# Refining a minibinder against an Mrr domain protein

Target sequence: MPISLDRLKVPDEFVLTQEEVIEAVTDYFIKHGWTVQIEAASGGHDLVADKQEWNAYIKCKGSRGKRQQEGMVYDNTQLRGNTGDQIEKLIRAQGEAENPSLFIMANPGLDRMKWVVSKLETGLDKLDIIRMWIYPDRTIKWDIPAHLLRIARKLGIEKN

Starting binder sequence: MEELLMQIESIYKEAEGIGIPNLKLRQQVAIDNMKDYGLDDLAKEFAEELKKAKTKEEKIKLAKKMIKTIKEKM

Here is the predicted structure of the unmutated complex.
């Protein structure tokens, strides 16, 4: 259920829609030499990028829905559900990918989102899932499992 | 080369014990790292063999072949 920003105990630092996250991710990957395609999927948009022989599967979520009234954001239950959806889709992609691939969940770099994802950090690292944090100024911060750092950097994915 | 060998040995030691959730990706990363050691032709060959490996057992067998091959070049 969406919630008004003023009903949160601590207001979100900023708000990003899924489309704004997708735009930032697309711009980042294109800038760093990837070709990006948006694939329609049941329940949302999936980004697939390719560079050299590698693919990147990127699942993006925002902190509010495009159709929601201004000043409304996802509540914590929706954020957890969205996070679960991202992870489930990335695990499916891991089973289906034919080329060497990276698996990335991209979200607004809000404290609420980081709190939800931080509870999963060890599991996400073991599942080879990269976290990409998007900010309104298009700043990007990364949490990359240690064993993926070298290949990520070769492919233009940077550590904060 | 010793760092590459350690990486590959670690991957397959874990796979034989507790298991690794995404063994294929870990192998793909290790194969790509072979290019850093001038082993591009072998990396290409092992990448094709990995595509053909359908079972966990086949992937582990390939890992043992990779370890042996790398040791012979040290």
């Amino acid at each position: 259920m969406p919630i008004s920003l003023d009903r949160l105990k601590v207001p979100d630092e900023f708000v990003l829609t899924q489309e704004e996250v997708i735009e930032a991710v697309t711009d980042y990957f294109i800038k760093h030499g990837w070709t990006v395609q948006i694939e329609a999927a049941s329940g949302g948009h999936d980004l697939v990028a390719d560079k050299q022989e590698w693919n990147a599967y990127i699942k993006c979520k925002g902190s509010r829905g495009k159709r929601q009234q201004e000043g409304m954001v996802y509540d914590n239950t929706q954020l957890r559900g969205n996070t679960g959806d991202q992870i489930e889709k990335l695990i499916r992609a891991q089973g289906e990918a034919e080329n060497p691939s990276l698996f990335i969940m991209a979200n607004p770099g809000l404290d609420r989102m980081k709190w939800v994802v931080s509870k999963l950090e060890t599991g996400l690292d073991k599942l080879d899932i990269i976290r990409m944090w998007i900010y309104p100024d298009r700043t990007i911060k990364w949490d990359i499992p240690a064993h993926l750092l070298r290949i990520a950097r070769k492919l233009g994915i940077e550590k904060n | 080369m010793e760092e590459l060998l350690m990486q590959i040995e670690s991957i397959y030691k874990e796979a034989e014990g507790i298991g690794i959730p995404n063994l294929k990706l870990r192998q793909q990363v290790a194969i790509d790292n072979m290019k850093d050691y001038g082993l591009d032709d072998l990396a290409k060959e092992f990448a094709e063999e990995l595509k053909k490996a359908k079972t966990k057992e086949e992937k582990i067998k390939l890992a043992k072949k990779m370890i042996k091959t790398i040791k012979e070049k040290m």

The target was a restriction endonuclease type IV Mrr domain-containing protein, possibly a single domain of it. The site combined nonpolar residues (W54, P100, F103, L127, L148, I151) with polar Q94 and H147, acidic E53 and D128, and basic R150 and K154. The 74-residue binder laid its second helix across this surface.

All structures and binding effects described here were predicted by computation, and none was measured in a laboratory. Each variant was made from, and compared with, the parent, meaning the best design up to that point. Changes always refer to binder residues.

## 1. E2→K

E2→K left predicted affinity for the target about as it was. Position 2 lay in the binder's first helix, where neither glutamate nor lysine made lasting contact with the target, which probably explains why reversing the charge mattered so little. The starting design remained the parent.

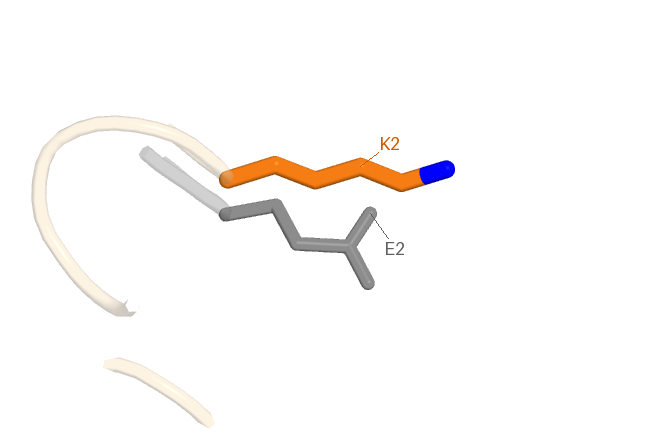
E2→K, with the old side chain gray and the new one orange; target residues, blue in close-ups, were too distant to draw. Each close-up shows one of several predicted models, with close polar atoms joined by dashes; the discussion ignores those that don't recur across predictions.

## 2. L25→F/Y37→W

Per the model, L25→F/Y37→W probably lowered affinity, and the pair was dropped. Binder L25 had nestled among target W54, F103, D128 and L148, while binder Y37 only grazed target R150. The variant could not be placed reliably. A rigid aromatic ring may have fitted the leucine's pocket poorly, although either change could have been responsible.

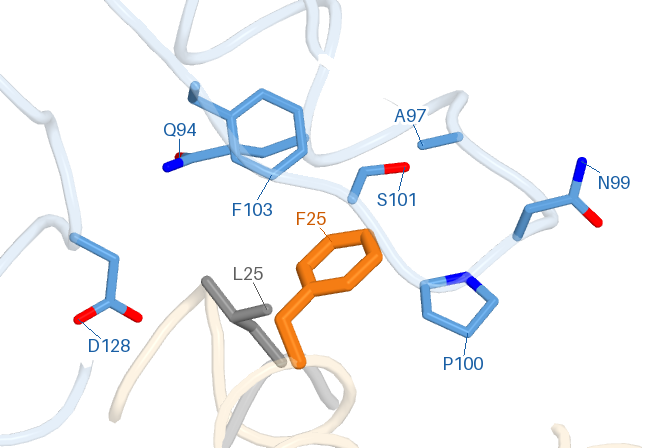
L25→F near target Q94, P100, F103 and D128.

## 3. K24→F/L25→D

Placed in the parent, K24→F/L25→D seemed unfavorable to predicted binding and was not kept. Binder K24 had made only glancing contact with target A97 and E98. No dependable bound structure emerged, but aspartate at 25 would have put a negative charge in a largely nonpolar pocket beside acidic target D128, a plausible cost.

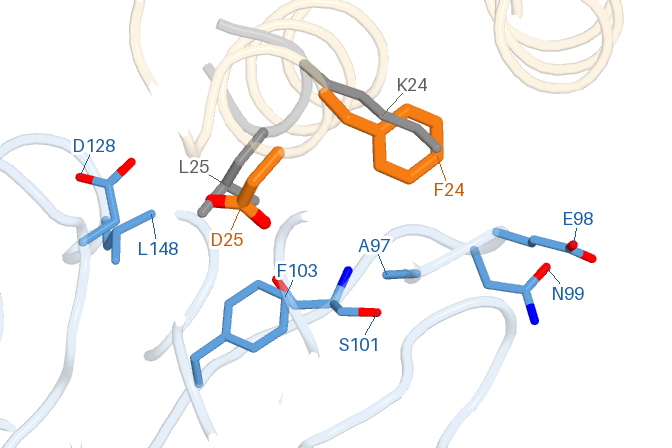
K24→F/L25→D with target A97, E98, F103, D128 and L148.

## 4. R26→K/Q28→V

The R26→K/Q28→V variant, modelled with the target, was seemingly a weaker binder and was set aside. Binder R26 had formed a salt bridge with target D128 and both leaned on and hydrogen-bonded to H147; binder Q28 had rested against target P100. Lysine keeps the charge but lacks arginine's flat hydrogen-bonding group, and valine is less suited to helices. The variant's position was uncertain, and the two effects could not be separated.

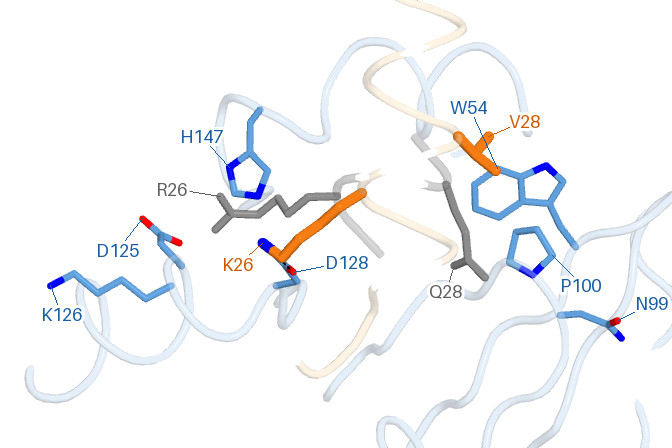
R26→K/Q28→V with target W54, P100, D128 and H147.

## 5. Q27→M/N33→I

Q27→M/N33→I improved predicted affinity, and the variant became the parent. Binder N33 had scarcely reached target R150 and K154, whereas isoleucine packed against R150, whose long side chain offers nonpolar surface as well as charge. Position 27 had no stable target contact before or after. That made isoleucine the likelier contributor, though neither change was tested alone.

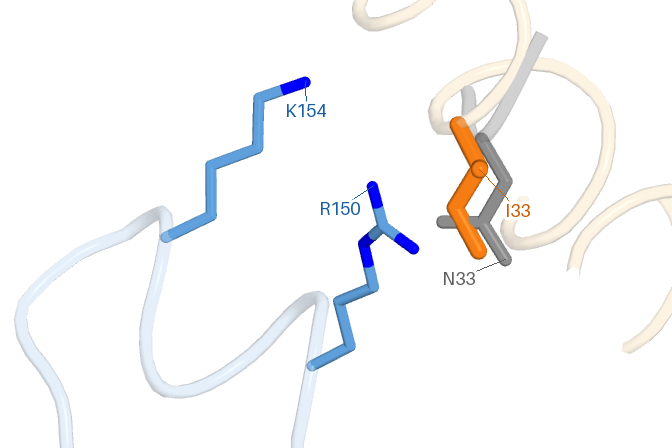
N33→I beside target R150 and K154.

## 6. L25→A

According to the model, L25→A probably reduced affinity, so leucine stayed. The variant had no well-defined placement on the target. Alanine's lone methyl group presumably could not fill the space among target W54, F103, D128 and L148, suggesting that nonpolar character was insufficient without the reach.

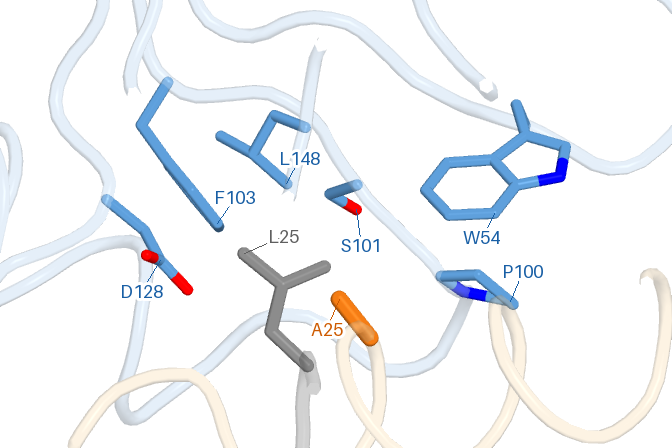
L25→A with target W54, F103, D128 and L148.

## 7. D32→Q

D32→Q appeared unfavorable to computed binding and was discarded. Binder D32 had lain against target I151 and formed a salt bridge with K154, despite the like charge of nearby E53. Glutamine kept the I151 contact and hydrogen-bonded to target W54, but gave up the salt bridge. The charge pair was apparently worth more than the new bond and any relief from repulsion.

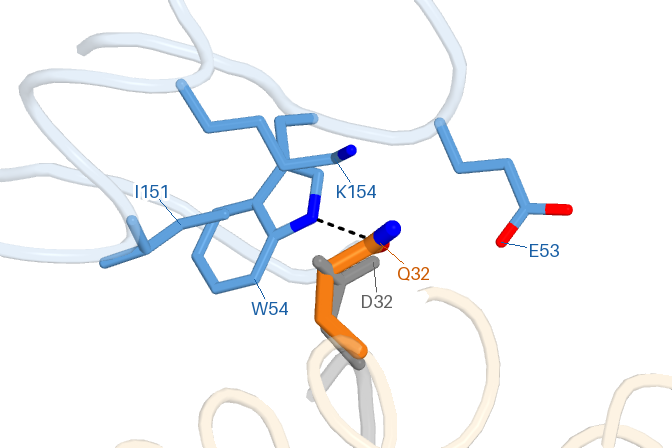
D32→Q with target E53, W54, I151 and K154.

## 8. I33→A

Modelled in the complex, the I33→A variant was seemingly a stronger binder, and it became the parent. Alanine still packed against target R150, and binder D32 gained a salt bridge to that same arginine. The smaller side chain may have left room for the charges to meet, an example of how trimming one residue can help its neighbor.

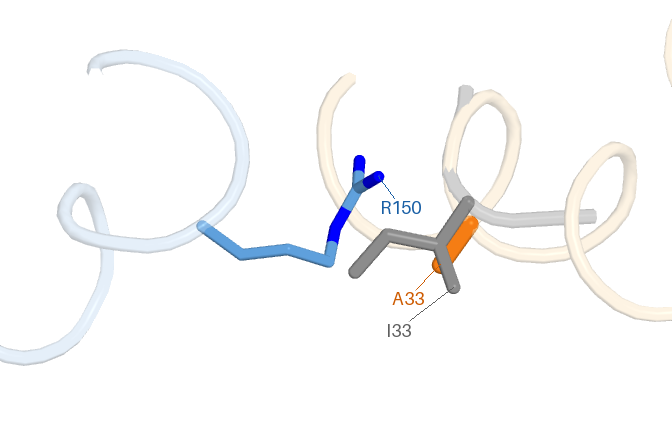
I33→A beside target R150.

## 9. Q28→H/D32→F

Q28→H/D32→F greatly weakened predicted affinity and was rejected. Histidine kept contact with target P100 and added W54, while phenylalanine lay against target I151 and K154. However, the salt bridges from binder D32 to target R150 and K154 disappeared, as did that from binder K35 to target E53. Aromatic packing seemed a poor substitute for this charged network.

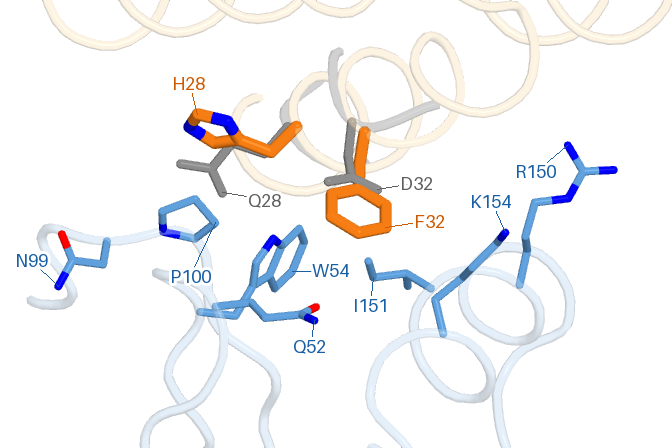
Q28→H/D32→F with target W54, P100, R150, I151 and K154.

## 10. Q28→A/D36→N

Per the model, Q28→A/D36→N probably lowered affinity by a wide margin, and the parent stood. Binder D36 had formed salt bridges with target R150 and K154; neutral asparagine merely brushed R150. Binder K35 also lost its pairing with target E53.

Other shifts looked helpful: alanine touched target W54 as well as P100, binder N22 engaged target Q94, L127 and D128, and binder D32 was no longer close to E53. The lost charge pairs may have outweighed all this, though removing Q28 could also have contributed.

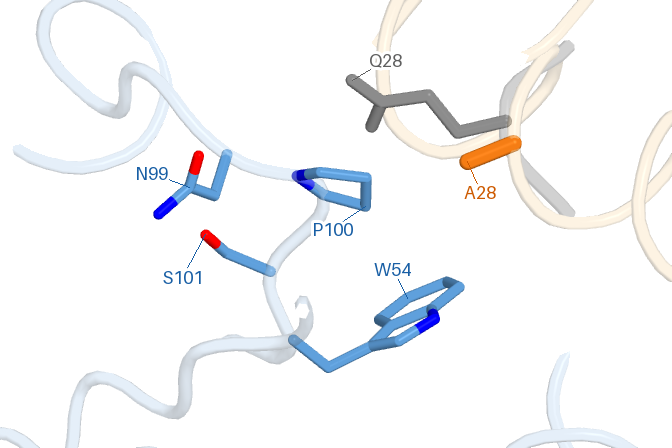
Q28→A with target W54, N99, P100 and S101.

## 11. L25→K/D32→S

In the parent, L25→K/D32→S seemed highly unfavorable to predicted binding and went no further. With no trustworthy bound arrangement, any explanation rested on the old contacts. Lysine would have brought charge into the leucine's mostly nonpolar pocket, and serine could not have replaced aspartate's salt bridges to target R150 and K154.

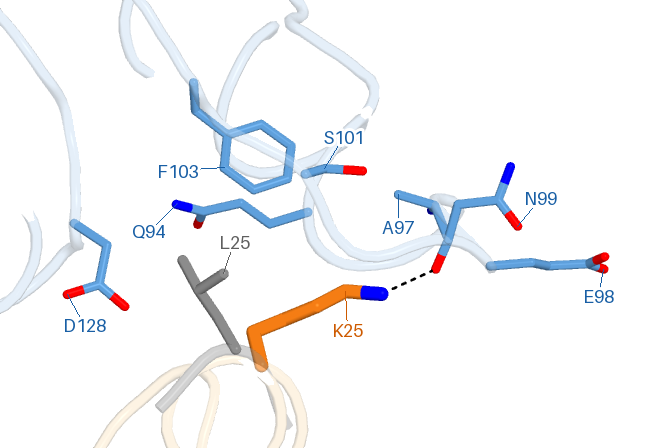
L25→K near target Q94, A97, F103 and D128.

## 12. N22→E/Q28→Y

The modelled N22→E/Q28→Y variant was seemingly little different as a binder, so the parent was retained. Binder N22 had only skimmed target Q94, F103 and D128 in this parent. Glutamate settled against target L127, and tyrosine spanned target W54 and P100. Binder P21 and K51 gained contacts with target Q94 and N99, respectively, while binder L25 lost its packing against target F103. Gains and losses may have cancelled.

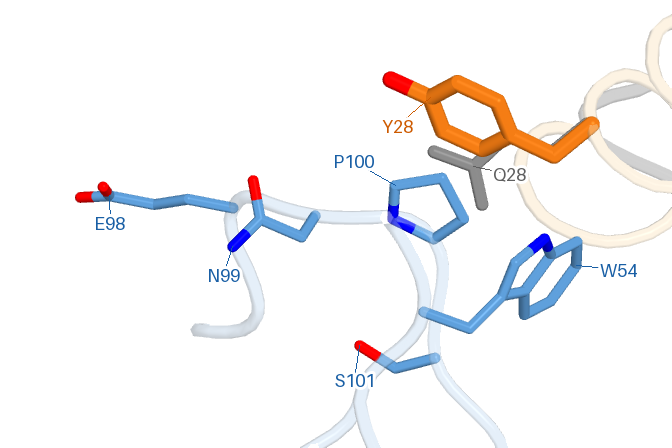
Q28→Y with target W54, N99 and P100.

## 13. R26→Q

R26→Q weakened predicted affinity and was not carried forward. In this parent binder R26 simply packed against target H147, and glutamine did likewise, while binder N22 gained a hydrogen bond to the backbone of target L127. These contacts did not explain the decline. Losing a positive charge near target D128 was one possibility.

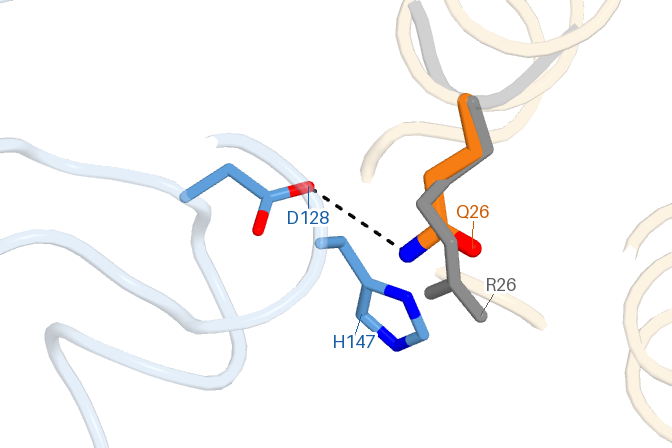
R26→Q beside target D128 and H147.

## 14. Q28→M

The model indicated that Q28→M probably cut affinity sharply, so glutamine stayed. Methionine still rested on target P100, but binder K24 lost its hydrogen bond to the backbone of target A97. The helix may have shifted, although so modest a difference in contacts hardly accounted for so large an effect.

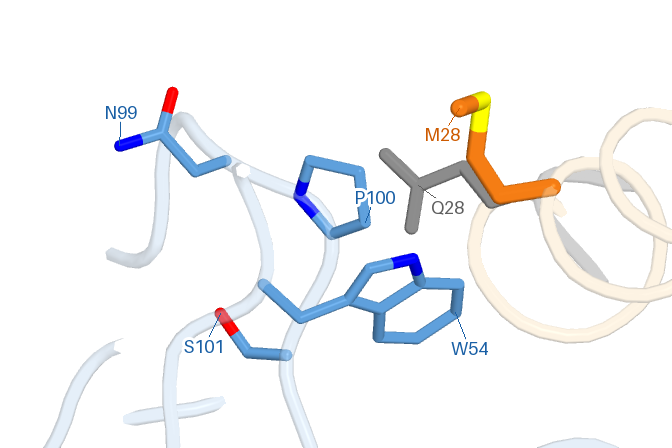
Q28→M with target W54, N99, P100 and S101.

## 15. D32→S/K35→F

D32→S/K35→F appeared strongly unfavorable to computed binding, and both changes were dropped. Binder D32 had paired with target R150 and K154, and binder K35 with target E53. Serine made only faint contact with target W54, I151 and K154, and phenylalanine hardly reached K154. Removing complementary charges with almost no packing in return was the likely cause.

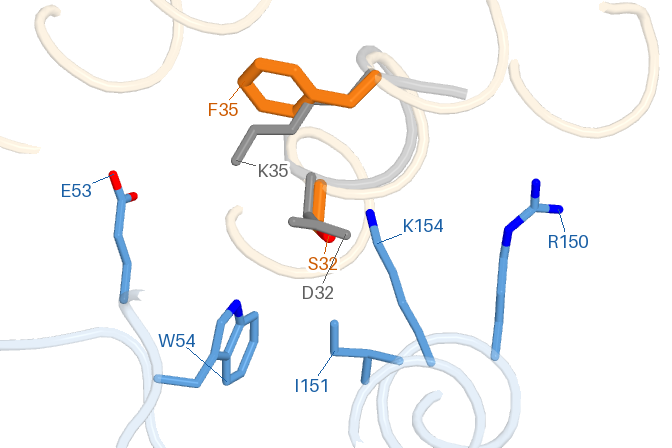
D32→S/K35→F with target E53, W54, R150, I151 and K154.

## 16. A33→T

The A33→T variant, modelled with the target, seemed to bind about as well as the parent, which kept its alanine. Threonine preserved the packing against target R150 and added a hydrogen bond to it. Such a bond can bring little net gain when both partners must give up bonds to water.

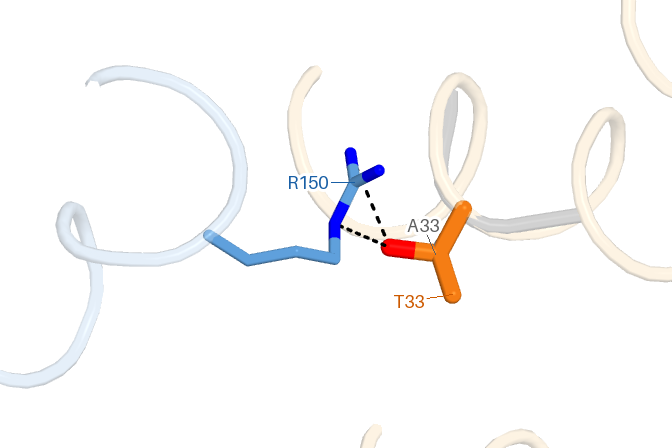
A33→T beside target R150.

## 17. V29→A

V29→A weakened predicted affinity, and valine was retained. Binder V29 had packed against target I151, with its backbone hydrogen-bonded to target R150. Alanine only grazed target W54, H147 and I151, and binder D32 lost its salt bridge to R150. Valine's bulk probably both covered nonpolar surface and steadied the neighboring charged contacts.

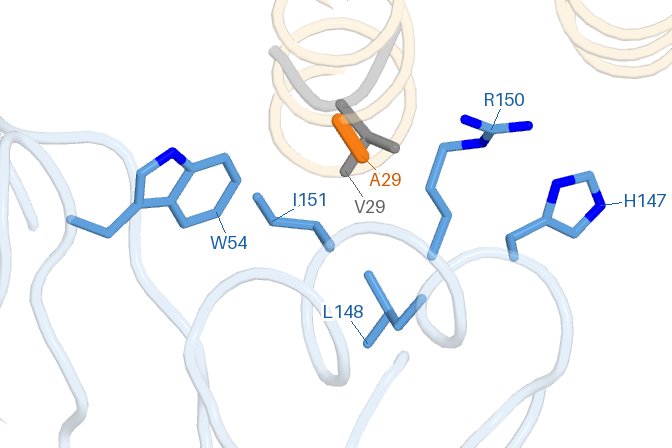
V29→A with target W54, H147, R150 and I151.

## 18. L25→K

Per the model, L25→K alone probably lowered affinity severely, and it was discarded. No reliable complex was obtained. Lysine is long enough to reach toward target W54, F103 and L148, but burying its charged tip would likely have been costly, even with target D128 nearby. This change could have sufficed for the large predicted loss in variant 11.

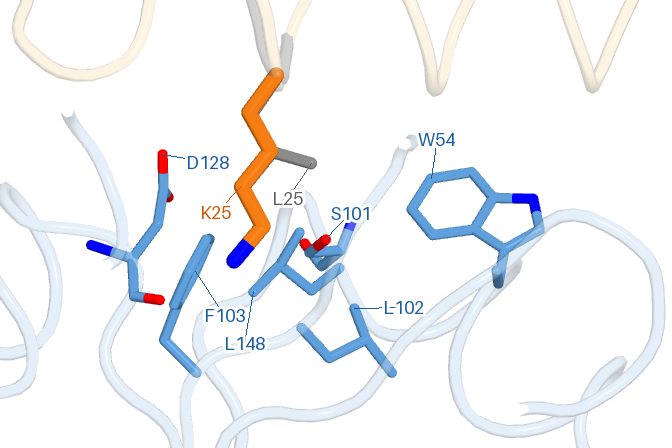
L25→K, laid onto the earlier design's pose, with target W54, F103, D128 and L148.

## 19. N22→Q

Placed in the parent, N22→Q seemed favorable to predicted binding and was kept. Where asparagine had made only marginal contact, glutamine hydrogen-bonded to target Q94 and the L127 backbone and packed against L127 and D128. Binder P21 also came to rest on Q94, and binder R26 gained a hydrogen bond to the backbone of target K126. One extra methylene apparently brought the amide within reach of its partners.

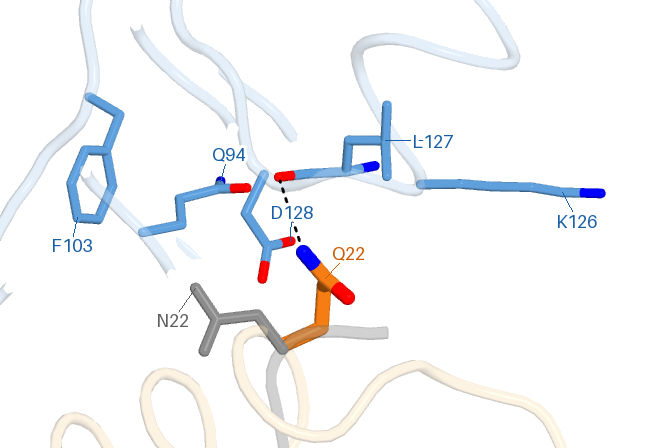
N22→Q with target Q94, K126, L127 and D128.

## The final design

Variant 19 was the best design overall. It differed from the start by N22→Q/Q27→M/N33→A and was predicted to bind far better, with a confidently modelled interface.

Final sequence: MEELLMQIESIYKEAEGIGIPQLKLRMQVAIDAMKDYGLDDLAKEFAEELKKAKTKEEKIKLAKKMIKTIKEKM

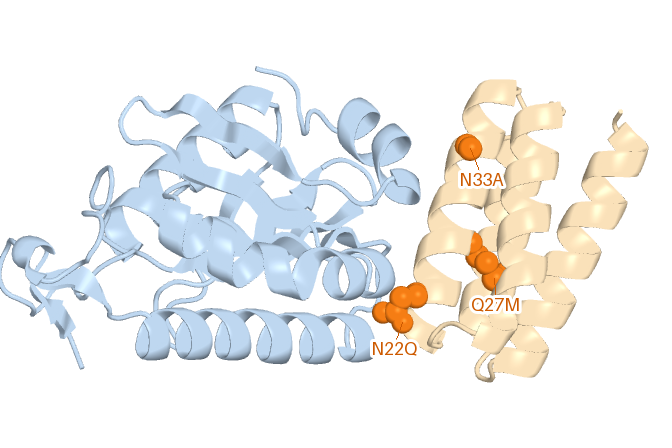
The final complex, with the target pale blue, the binder pale orange and side chains that differ from the start as orange spheres.

## What this target wants from a binder

The predictions favored a helix with a nonpolar center: binder L25 against target W54, D128 and L148, and binder V29 against target I151. Alanine lowered predicted affinity at either position, and every variant that replaced L25 fared worse.

At one end, they favored polar side chains with reach: binder Q22 for target Q94 and L127, and binder R26 for target K126, D128 and H147. At the other, they favored complementary charges, with binder D32 and D36 facing the target's R150 and K154 patch, and binder K35 facing target E53. Of those three binder residues, only D32 was changed alone. Binder position 33 did best with a small residue, alanine or threonine.

Glutamine was the safest choice at binder position 28, over target P100. Methionine there was heavily penalized, although tyrosine was tolerated alongside N22→E. Above all, the predictions argued against shrinking or charging the nonpolar center, and against trading salt bridges for neutral contacts.